Engineer: The surface in question is a short helix and its neighbouring loops on a pentapeptide repeat-containing protein from a marine metagenome. A nanobody is designed to cover it.

Target: MGLFEISDLDKLEETGVCVKCDLSGANLSEANLTNAYLSSANLSNADLTNADLTGATLKLANLTGTNMRGVILTNAYLSSANLYRADLTSANLTSANLYKANLKVVNLTNANLSGANMTGSNLIRANLRGANLTSANLTNARLDNTNLTGTIFCGTKMPDESFNDSGC

Starting nanobody: EVQLVESGGGLVQPGGSLRLSCAASGRPLSEFGNGWFRQAPGQEREFVALIYRDGVSTDYSDSAKGRFTISRDNAKNTVYLQMNSLKPEDTGVYFCAALNRPGPYEEYWGQGTQVTVSS

In silico complex, binder last:
């Protein structure tokens, strides 16, 4: 056993640090990734179903097509992350930082986005049906063709910087 | 339990060098991945450097690669960060960590040491 090879998945599993790793297609369902450092990691098409990413750093991560149903992203840092076509159904994104994130065609059905910073994010064609946007900040966000059926607005800062209190 | 005490921070001119030390007590650092992280005011804590349990495998952030070197002295139960060619953007509080993930998650942190690179 003279080899000193540590796979990217092994790096993540040993330390919680996998910066710029290739984790594409990885099975991370139900994983404990609290406080993980995953900046610029490639997580495209990974399975993060029901994983706990509370407080994780995912700045600039590639989350394209990732299955994130039921994921916990409370207080996570997702600035400039690419979530194109990700499935975030029933995710907990409470107080997450999604500054300038690419959320095009994302499924956020029934997600909890309360307190999230979504400033400058791209939500074109996203599905926010039943999502909770209480106290979320959507300043400069793009909402073209976004499904807002049943979305909860309370203290929500809208793209034009007005506040929407309709669901209080 | 693991207690981590950082030292070696201070004020330095751009282009200068500092060596941070993180002395551990309680358990050997070789049971953990050992890392350095930094935080500037108003920003999230960011990864700088990591040395794995084997004591030879290392990883660096893009900003640290080529300028910083992490090392561990098991006899002294101490991890070091040699920082060369310092820039004003390296300014922040530097935290030492001992990290062990498979099984119960273990995460121990020092109190931090300030590094200031004057511009």
């Amino acid at each position: 056993m003279g080899l000193f090879e540590i796979s990217d998945l092994d790096k993540l599993e040993e330390t919680g640090v996998c910066v710029k790793c290739d984790l594409s297609g990885a099975n991370l369902s139900e994983a404990n990734l609290t406080n993980a450092y995953l900046s610029s990691a490639n997580l495209s098409n990974a399975d993060l179903t029901n994983a706990d990413l509370t407080g994780a750093t995912l700045k600039l991560a590639n989350l394209t097509g990732t299955n994130m149903r039921g994921v916990i992203l409370t207080n996570a840092y997702l600035s400039s992350a690419n979530l194109y076509r990700a499935d975030l159904t029933s995710a907990n994104l409470t107080s997450a930082n999604l500054y300038k994130a690419n959320l095009k065609v994302v499924n956020l059905t029934n997600a909890n986005l309360s307190g999230a910073n979504m400033t400058g994010s791209n939500l074109i064609r996203a599905n926010l049906r039943g999502a909770n946007l209480t106290s979320a900040n959507l300043t400069n966000a793009r909402l073209d063709n976004t499904n807002l059926t049943g979305t909860i607005f309370c203290g929500t800062k809208m793209p034009d910087e007005s506040f929407n209190d309709s669901g209080c | 339990e693991v207690q981590l005490v950082e030292s070696g921070g201070g004020l330095v001119q751009p282009g200068g060098s500092l060596r941070l030390s993180c002395a551990a007590s309680g358990r050997p650092l070789s049971e953990f991945g050992n890392g350095w992280f930094r935080q500037a005011p108003g920003q999230e804590r960011e990864f700088v450097a990591l040395i794995y349990r084997d004591g030879v495998s290392t990883d660096y952030s893009d900003s640290a690669k080529g300028r910083f070197t992490i090392s561990r002295d098991n006899a002294k139960n101490t991890v070091y960060l040699q920082m060369n060619s310092l820039k004003p953007e390296d300014t922040g509080v530097y935290f030492c960590a001992a990290l062990n993930r498979p099984g119960p998650y273990e995460e121990y942190w020092g109190q931090g040491t300030q590094v200031t690179v004057s511009s």

Analyst: The structures are models, and every verdict on whether binding rises, falls or holds comes from computation, not measurement. Numbering is sequential along each chain, not by an antibody scheme. CDR2 and CDR3 meet the target's helix around K11, E14 and T15, while the framework reaches its loop residues V17, V19, K20, Y37 and Y77. Each variant is compared with the template, the best design so far.

Engineer: Binder G33 grazes target T15, L50 rests on T15 and V17, and R53 forms a salt bridge and a backbone hydrogen bond with E14. G33S, L50S and R53V together: good idea or bad idea?

Analyst: Bad idea; predicted binding drops sharply. No reliable complex emerges. Losing both a hydrophobic contact and a charge pair could explain it, but the substitutions can't be judged separately.

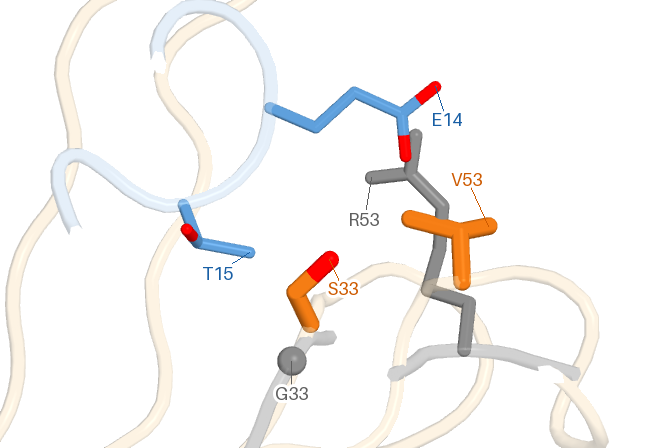
R53V and G33S with target E14 and T15, showing old side chains in gray, new ones in orange and target residues in blue. These views use one predicted model apiece and draw its polar contacts as dashes; the text follows the consensus of the predictions, so the two can differ.

Engineer: Take that leucine over target T15 and V17 alone. Does the L50E variant hold on more tightly in the model?

Analyst: Seemingly not; its predicted grip loosens greatly, and its placement is uncertain. Glutamate probably pays heavily to bury its charge against the methyl groups of threonine and valine.

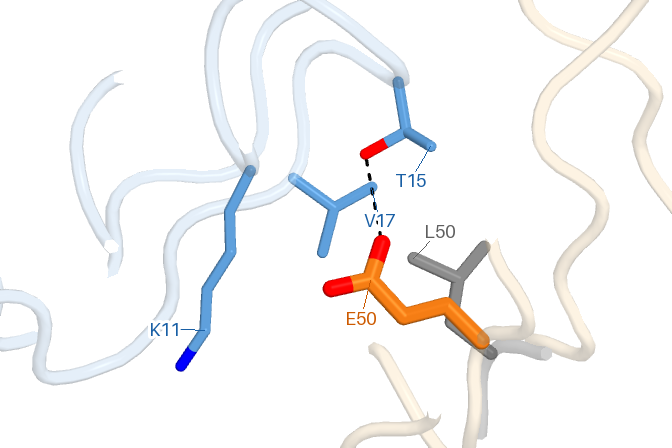
L50E with target K11, T15 and V17.

Engineer: Should I prioritize R53K, at the arginine paired with target E14?

Analyst: No particular reason; predicted binding is about unchanged, so the template stays. Lysine keeps the backbone hydrogen bond and the packing against E14 but loses the salt bridge, which suggests that this charge pair is dispensable.

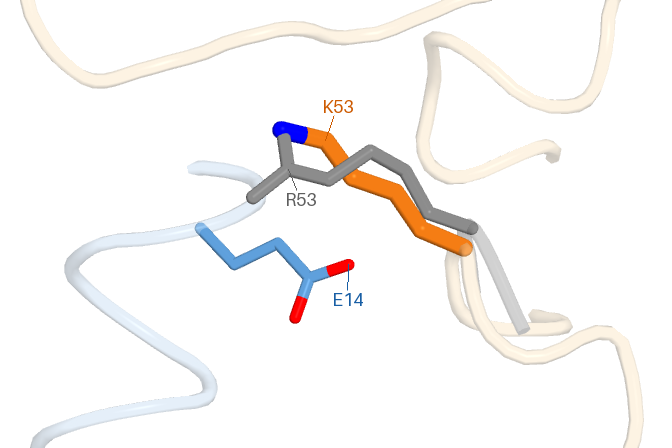
R53K with target E14.

Engineer: Binder V56, in CDR2, has no lasting contact with the target. Is V56A a good idea?

Analyst: Neither good nor bad, really. Computed binding holds steady, and the template is unchanged. Alanine stays clear too, though binder P102 gains contact with target E13. The valine probably contributes little.

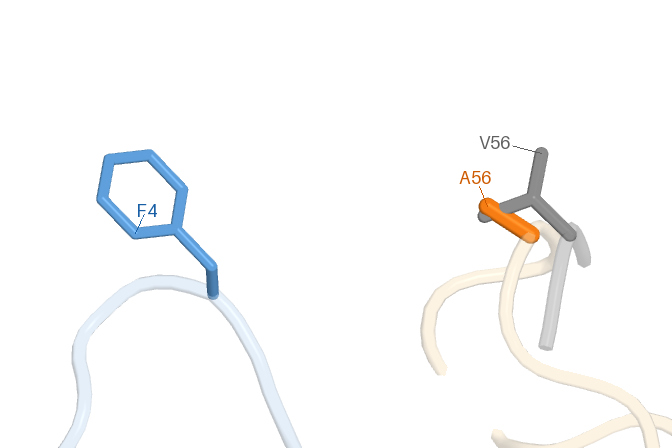
V56A with target F4.

Engineer: Binder D59 lies against target K11 and forms a salt bridge with it. Is D59P expected to grip more tightly?

Analyst: Seemingly not; the modelled grip loosens. Proline loses touch with the target, and a new hydrogen bond from binder Y52 to the backbone of target V17 doesn't compensate. The missing charge pair is a likely cause, and proline may also strain the backbone.

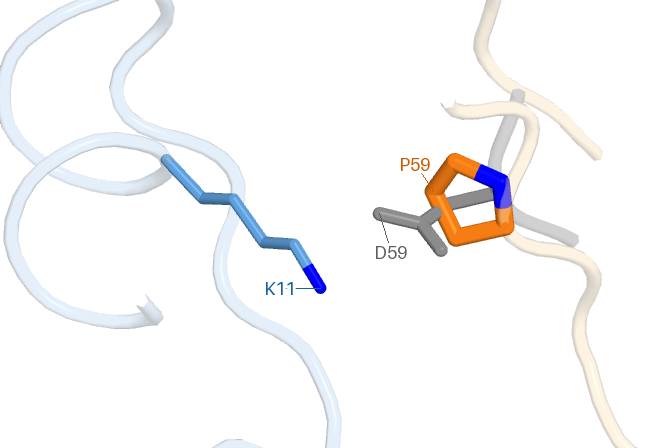
D59P with target K11.

Engineer: Binder Y52 spreads across target I6, K11, E14 and T15. Should I prioritize Y52R?

Analyst: Yes; predicted binding rises, and this becomes the template. Arginine gives up I6 and T15, stays against K11 and E14, and forms a salt bridge with E14. Binder L50 now reaches K11 too. Pairing with the helix's glutamate seems worth more than the ring's broader coverage.

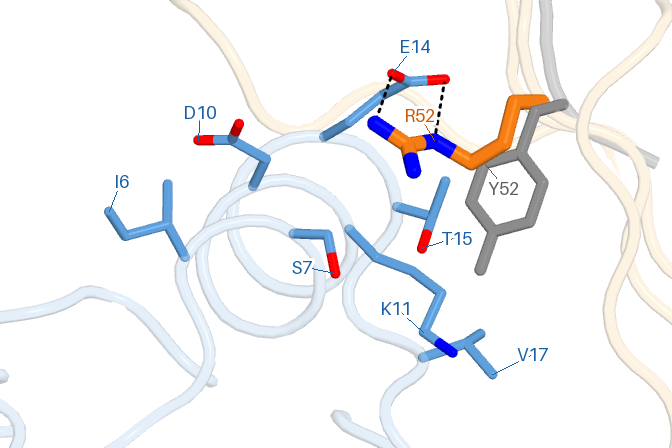
Y52R with target I6, S7, D10, K11, E14, T15 and V17.

Engineer: In CDR3, L99 sits against target T15. Good idea or bad idea, L99N?

Analyst: Bad idea; computed affinity drops. Asparagine still touches T15 and hydrogen-bonds to its backbone, but binder D59, R101 and P102 lose their packing against target K11, T15 and E14, respectively. The polar bond apparently can't replace leucine's fit.

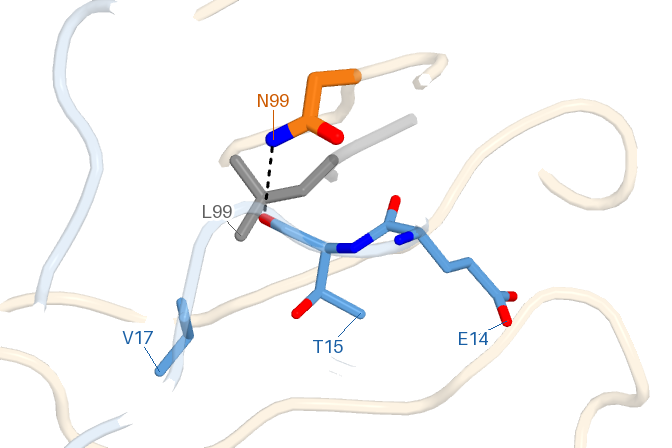
L99N with target E14, T15 and V17.

Engineer: And L99I, at that same contact with target T15? Does the model show a tighter hold?

Analyst: Seemingly not; the predicted hold weakens. Isoleucine still meets T15, but binder L50 loses target V17, and binder E107 loses a hydrogen bond to target N35. Hydrophobicity alone seems insufficient, perhaps because branching near the backbone disturbs the neighbours.

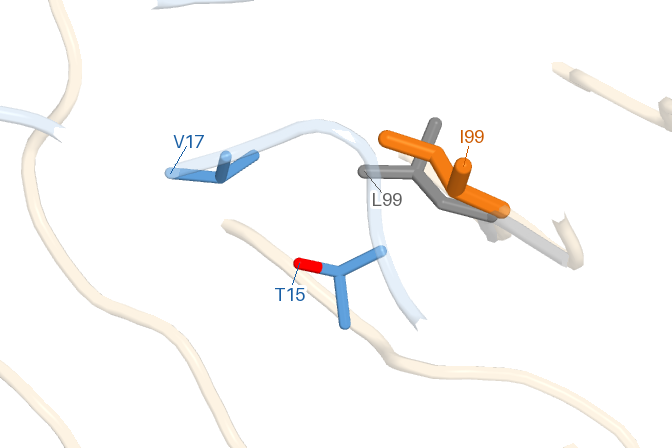
L99I with target T15 and V17.

Engineer: Binder L50 covers target K11, T15 and V17, R52 contacts K11 and pairs with E14, and N100 just brushes E14. Should I prioritize L50F with R52K and N100S?

Analyst: No; predicted binding falls steeply, with no dependable docking. Phenylalanine may crowd the leucine's site, or lysine may pair less well with E14, but this variant can't tell us which substitution matters.

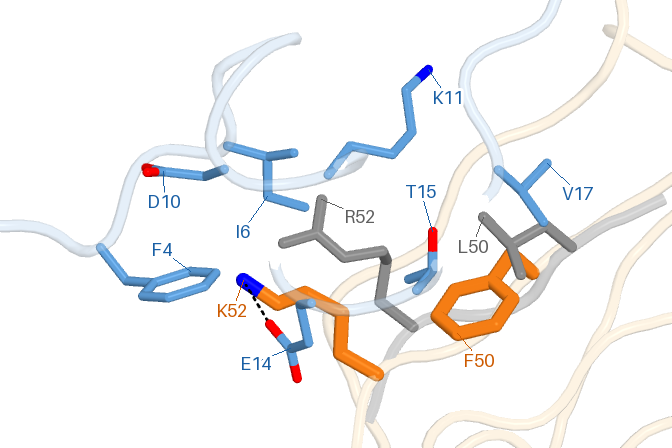
R52K and L50F with target F4, I6, D10, K11, E14, T15 and V17.

Engineer: Binder R101 lies along target E13 to G16 and L33, hydrogen-bonding to the backbones of E14, N32 and T34. Is R101D a good idea, combined with L50F over T15 and V17 and R53P beside E14?

Analyst: Bad idea; expected binding plunges, and the model can't settle on a complex. Aspartate's side chain can't donate hydrogen bonds as arginine's does, and proline has no backbone NH. Either could contribute, as could the phenylalanine.

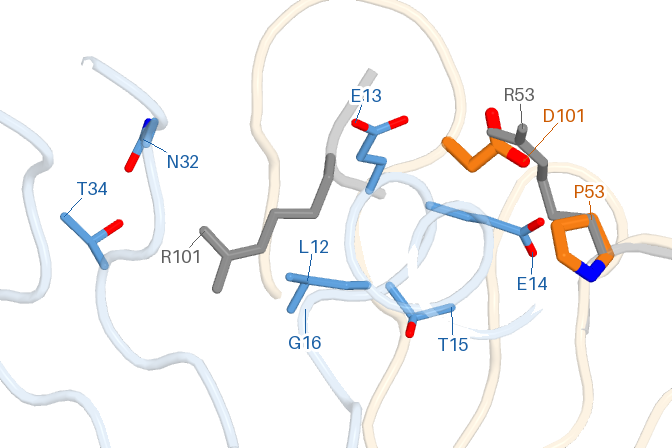
R101D and R53P, laid onto the template's pose, with target L12, E13, E14, T15, G16, N32 and T34.

Engineer: Binder G33 skims target E14 and T15, Y105 skims N32, T34 and N35, and R101 has those backbone bonds. Is a variant with G33L, R101K and Y105F predicted to hold more tightly?

Analyst: Seemingly not; its computed grip is far weaker, and no trustworthy arrangement appears. Lysine keeps the charge but lacks arginine's branched set of donors, while leucine may not fit in glycine's place. The causes remain entangled.

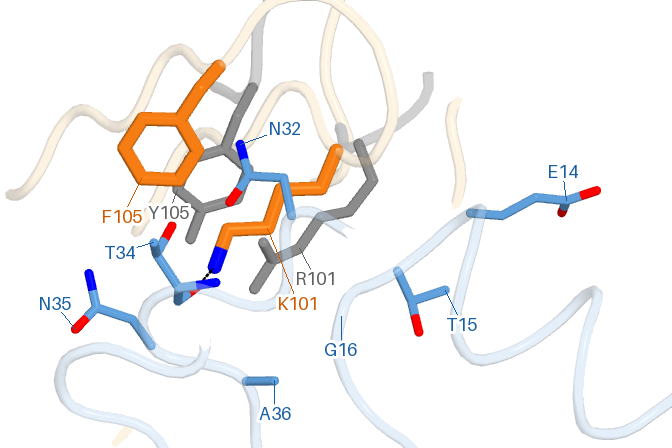
R101K and Y105F with target E14, T15, G16, N32, T34, N35 and A36.

Engineer: Binder R53 still pairs with target E14, while V56 and E106 make no stable contact. Should I prioritize R53K, V56D and E106N together?

Analyst: Yes; predicted binding rises, and the template takes all three. N106 hydrogen-bonds to target T34, D56 stays clear, and K53 keeps its backbone bond and packing with E14, without the salt bridge. Binder R101 loses contact with E13 and its backbone bond with E14, and P102 leaves E14. The new bond to T34 may help, but nothing isolates it.

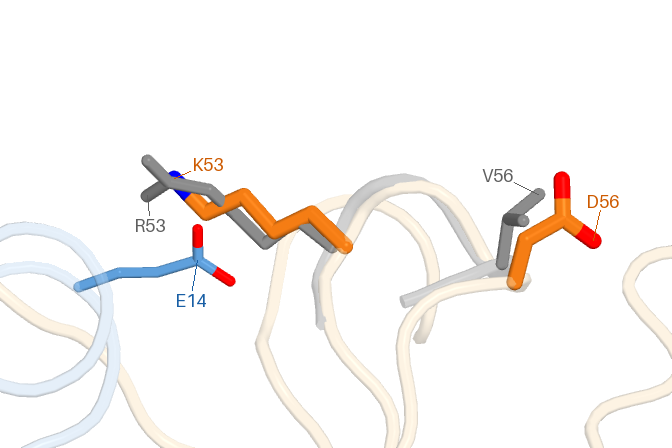
R53K and V56D with target E14.

Engineer: So binder K53 leans on target E14 and bonds to it through its own backbone. K53Y: good idea or bad?

Analyst: Bad idea; modelled binding drops a long way. Tyrosine still touches E14 but bonds to that residue's backbone instead. Binder R101 regains its backbone bond with E14 yet loses the one to N32, and N106 loses T34. The ring may shift CDR3, and unlike arginine or lysine it offers E14 no positive charge.

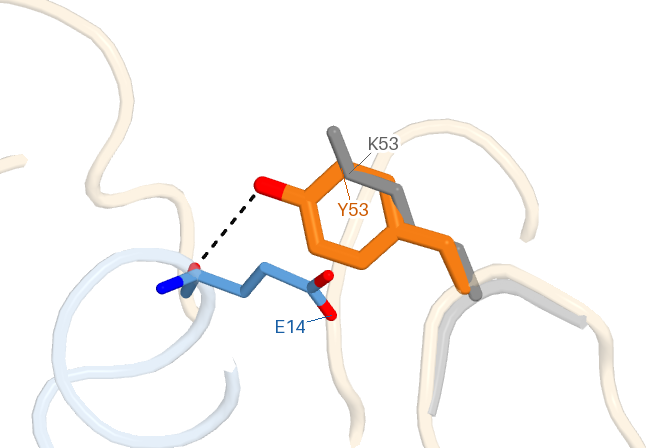
K53Y with target E14.

Engineer: Binder R52 contacts target K11 and forms a salt bridge with E14. Does R52Y tighten the predicted hold?

Analyst: Seemingly not; the modelled hold loosens markedly. Tyrosine touches I6, K11 and T15 but not E14. Binder L50 loses K11, K53 loses its bond to E14, and R101 trades its bond to N32 for one with E14's backbone. With lysine at 53, R52 supplied the remaining salt bridge to E14, which may explain why reverting costs so much.

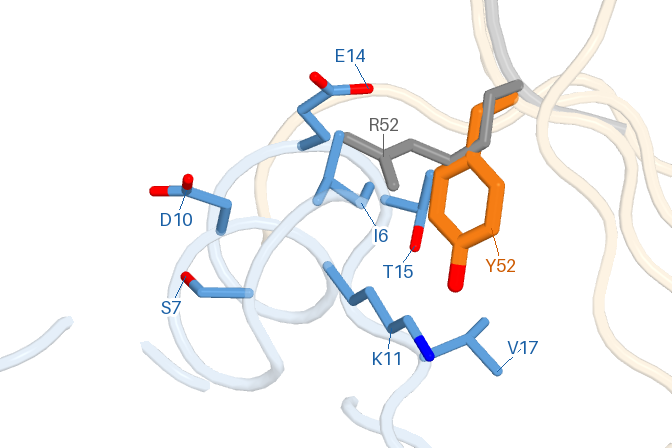
R52Y with target I6, S7, D10, K11, E14, T15 and V17.

Engineer: Binder Y105 has no persistent target contact in this template. Should I prioritize Y105P?

Analyst: Yes; computed binding rises, making this the template. Proline makes no lasting contact either, but neighbouring N106 adds a hydrogen bond to target N32, while R101 stops resting against E14. The benefit is probably indirect, with proline holding CDR3 in a useful shape.

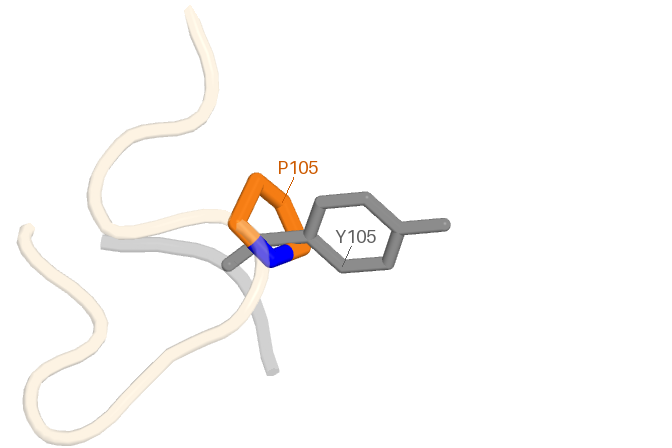
Y105P, with no target residue close enough to be drawn.

Engineer: Binder R52 pairs with target E14, R101 covers T15 and G16 and bonds to the backbones of N32 and T34, and E107 bonds to N35. Are R52P, R101K and E107P a good idea?

Analyst: Bad idea; predicted binding drops heavily, and the nanobody sits differently. P52 loses the target, K101 makes only a backbone bond with E14, and P107 merely grazes N35 and Y37. Binder K53 lets go of E14, and N106 of N32. New contacts from L99 to V17 and from P102 to E13 and G16 apparently can't offset so many polar losses.

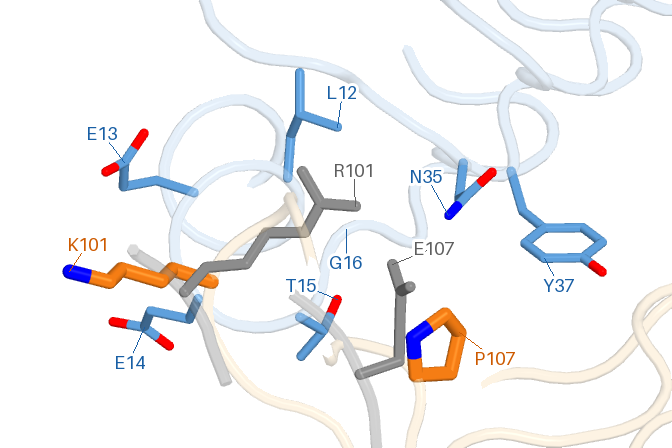
R101K and E107P with target L12, E13, E14, T15, G16, N35 and Y37.

Engineer: Binder R52 and D59 form salt bridges with target E14 and K11, and R101 reaches the backbones of N32 and T34. Would R52I, D59P and R101S hold more tightly in the model?

Analyst: Seemingly not; the expected grip is much looser, with no credible binding position. Both charge pairs become impossible, and serine is probably too short to reach the loop. Their separate costs are unknown here.

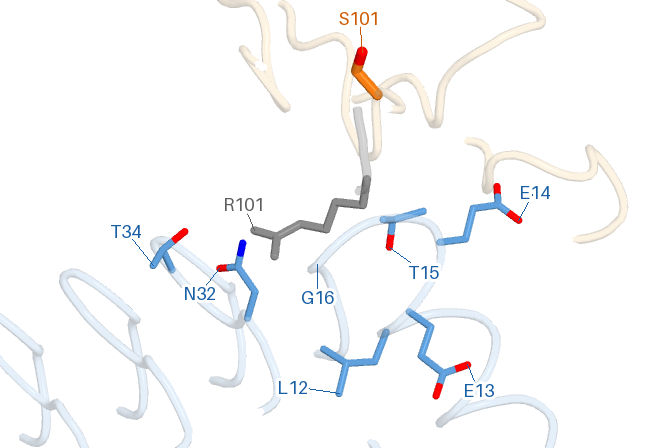
R101S, laid onto the template's pose, with target L12, E13, E14, T15, G16, N32 and T34.

Engineer: Should I prioritize D59L, at the aspartate paired with target K11?

Analyst: No; predicted binding falls sharply. Leucine touches K11 but can't pair with its charge, and a new contact between binder F47 and target Y37 doesn't rescue it. As with proline, losing the salt bridge is the likely problem.

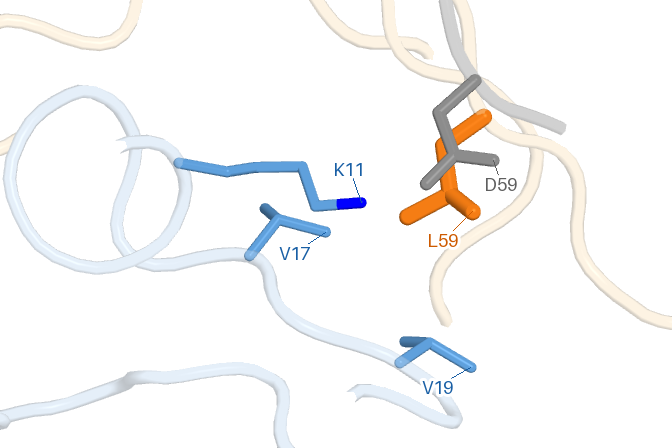
D59L with target K11, V17 and V19.

Engineer: Which design comes out best overall?

Analyst: The one carrying Y52R, R53K, V56D, Y105P and E106N. Its interface is modelled with confidence, and it is predicted to bind far better than the start.

Final nanobody: EVQLVESGGGLVQPGGSLRLSCAASGRPLSEFGNGWFRQAPGQEREFVALIRKDGDSTDYSDSAKGRFTISRDNAKNTVYLQMNSLKPEDTGVYFCAALNRPGPPNEYWGQGTQVTVSS

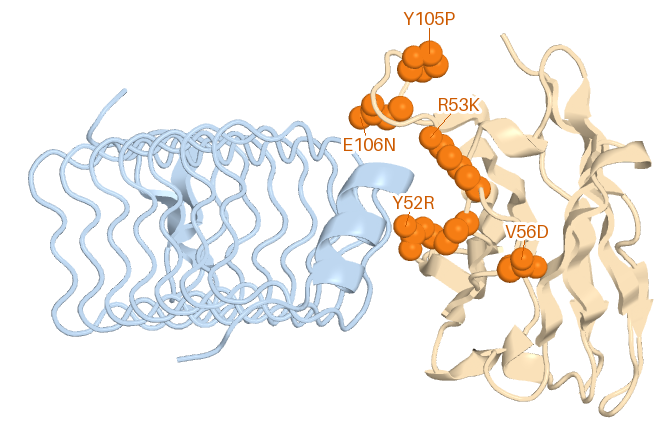
The whole final complex, with the target pale blue, the binder pale orange and side chains that differ from the start as orange spheres.

Engineer: What does this target want from a binder?

Analyst: The predictions favor opposite charges for its helix: binder R52 for target E14, and D59 for K11. Position 53 accepts arginine or lysine, with its backbone bonded to E14. Around target T15 they favor leucines at 50 and 99, with L50 also covering V17.

At the loop from target N32 to N35, the favored design offers hydrogen bonds from R101, N106 and E107, helped indirectly by P105. Evidence for those three contacts is less direct, because their positions changed only in combinations. Binder F37, E44, F47 and D62 cover target Y37, Y77, V17, V19 and K20, but were never varied.

The predictions argue against glutamate at 50, tyrosine at 52 or 53, asparagine or isoleucine at 99, and removing the negative charge at 59.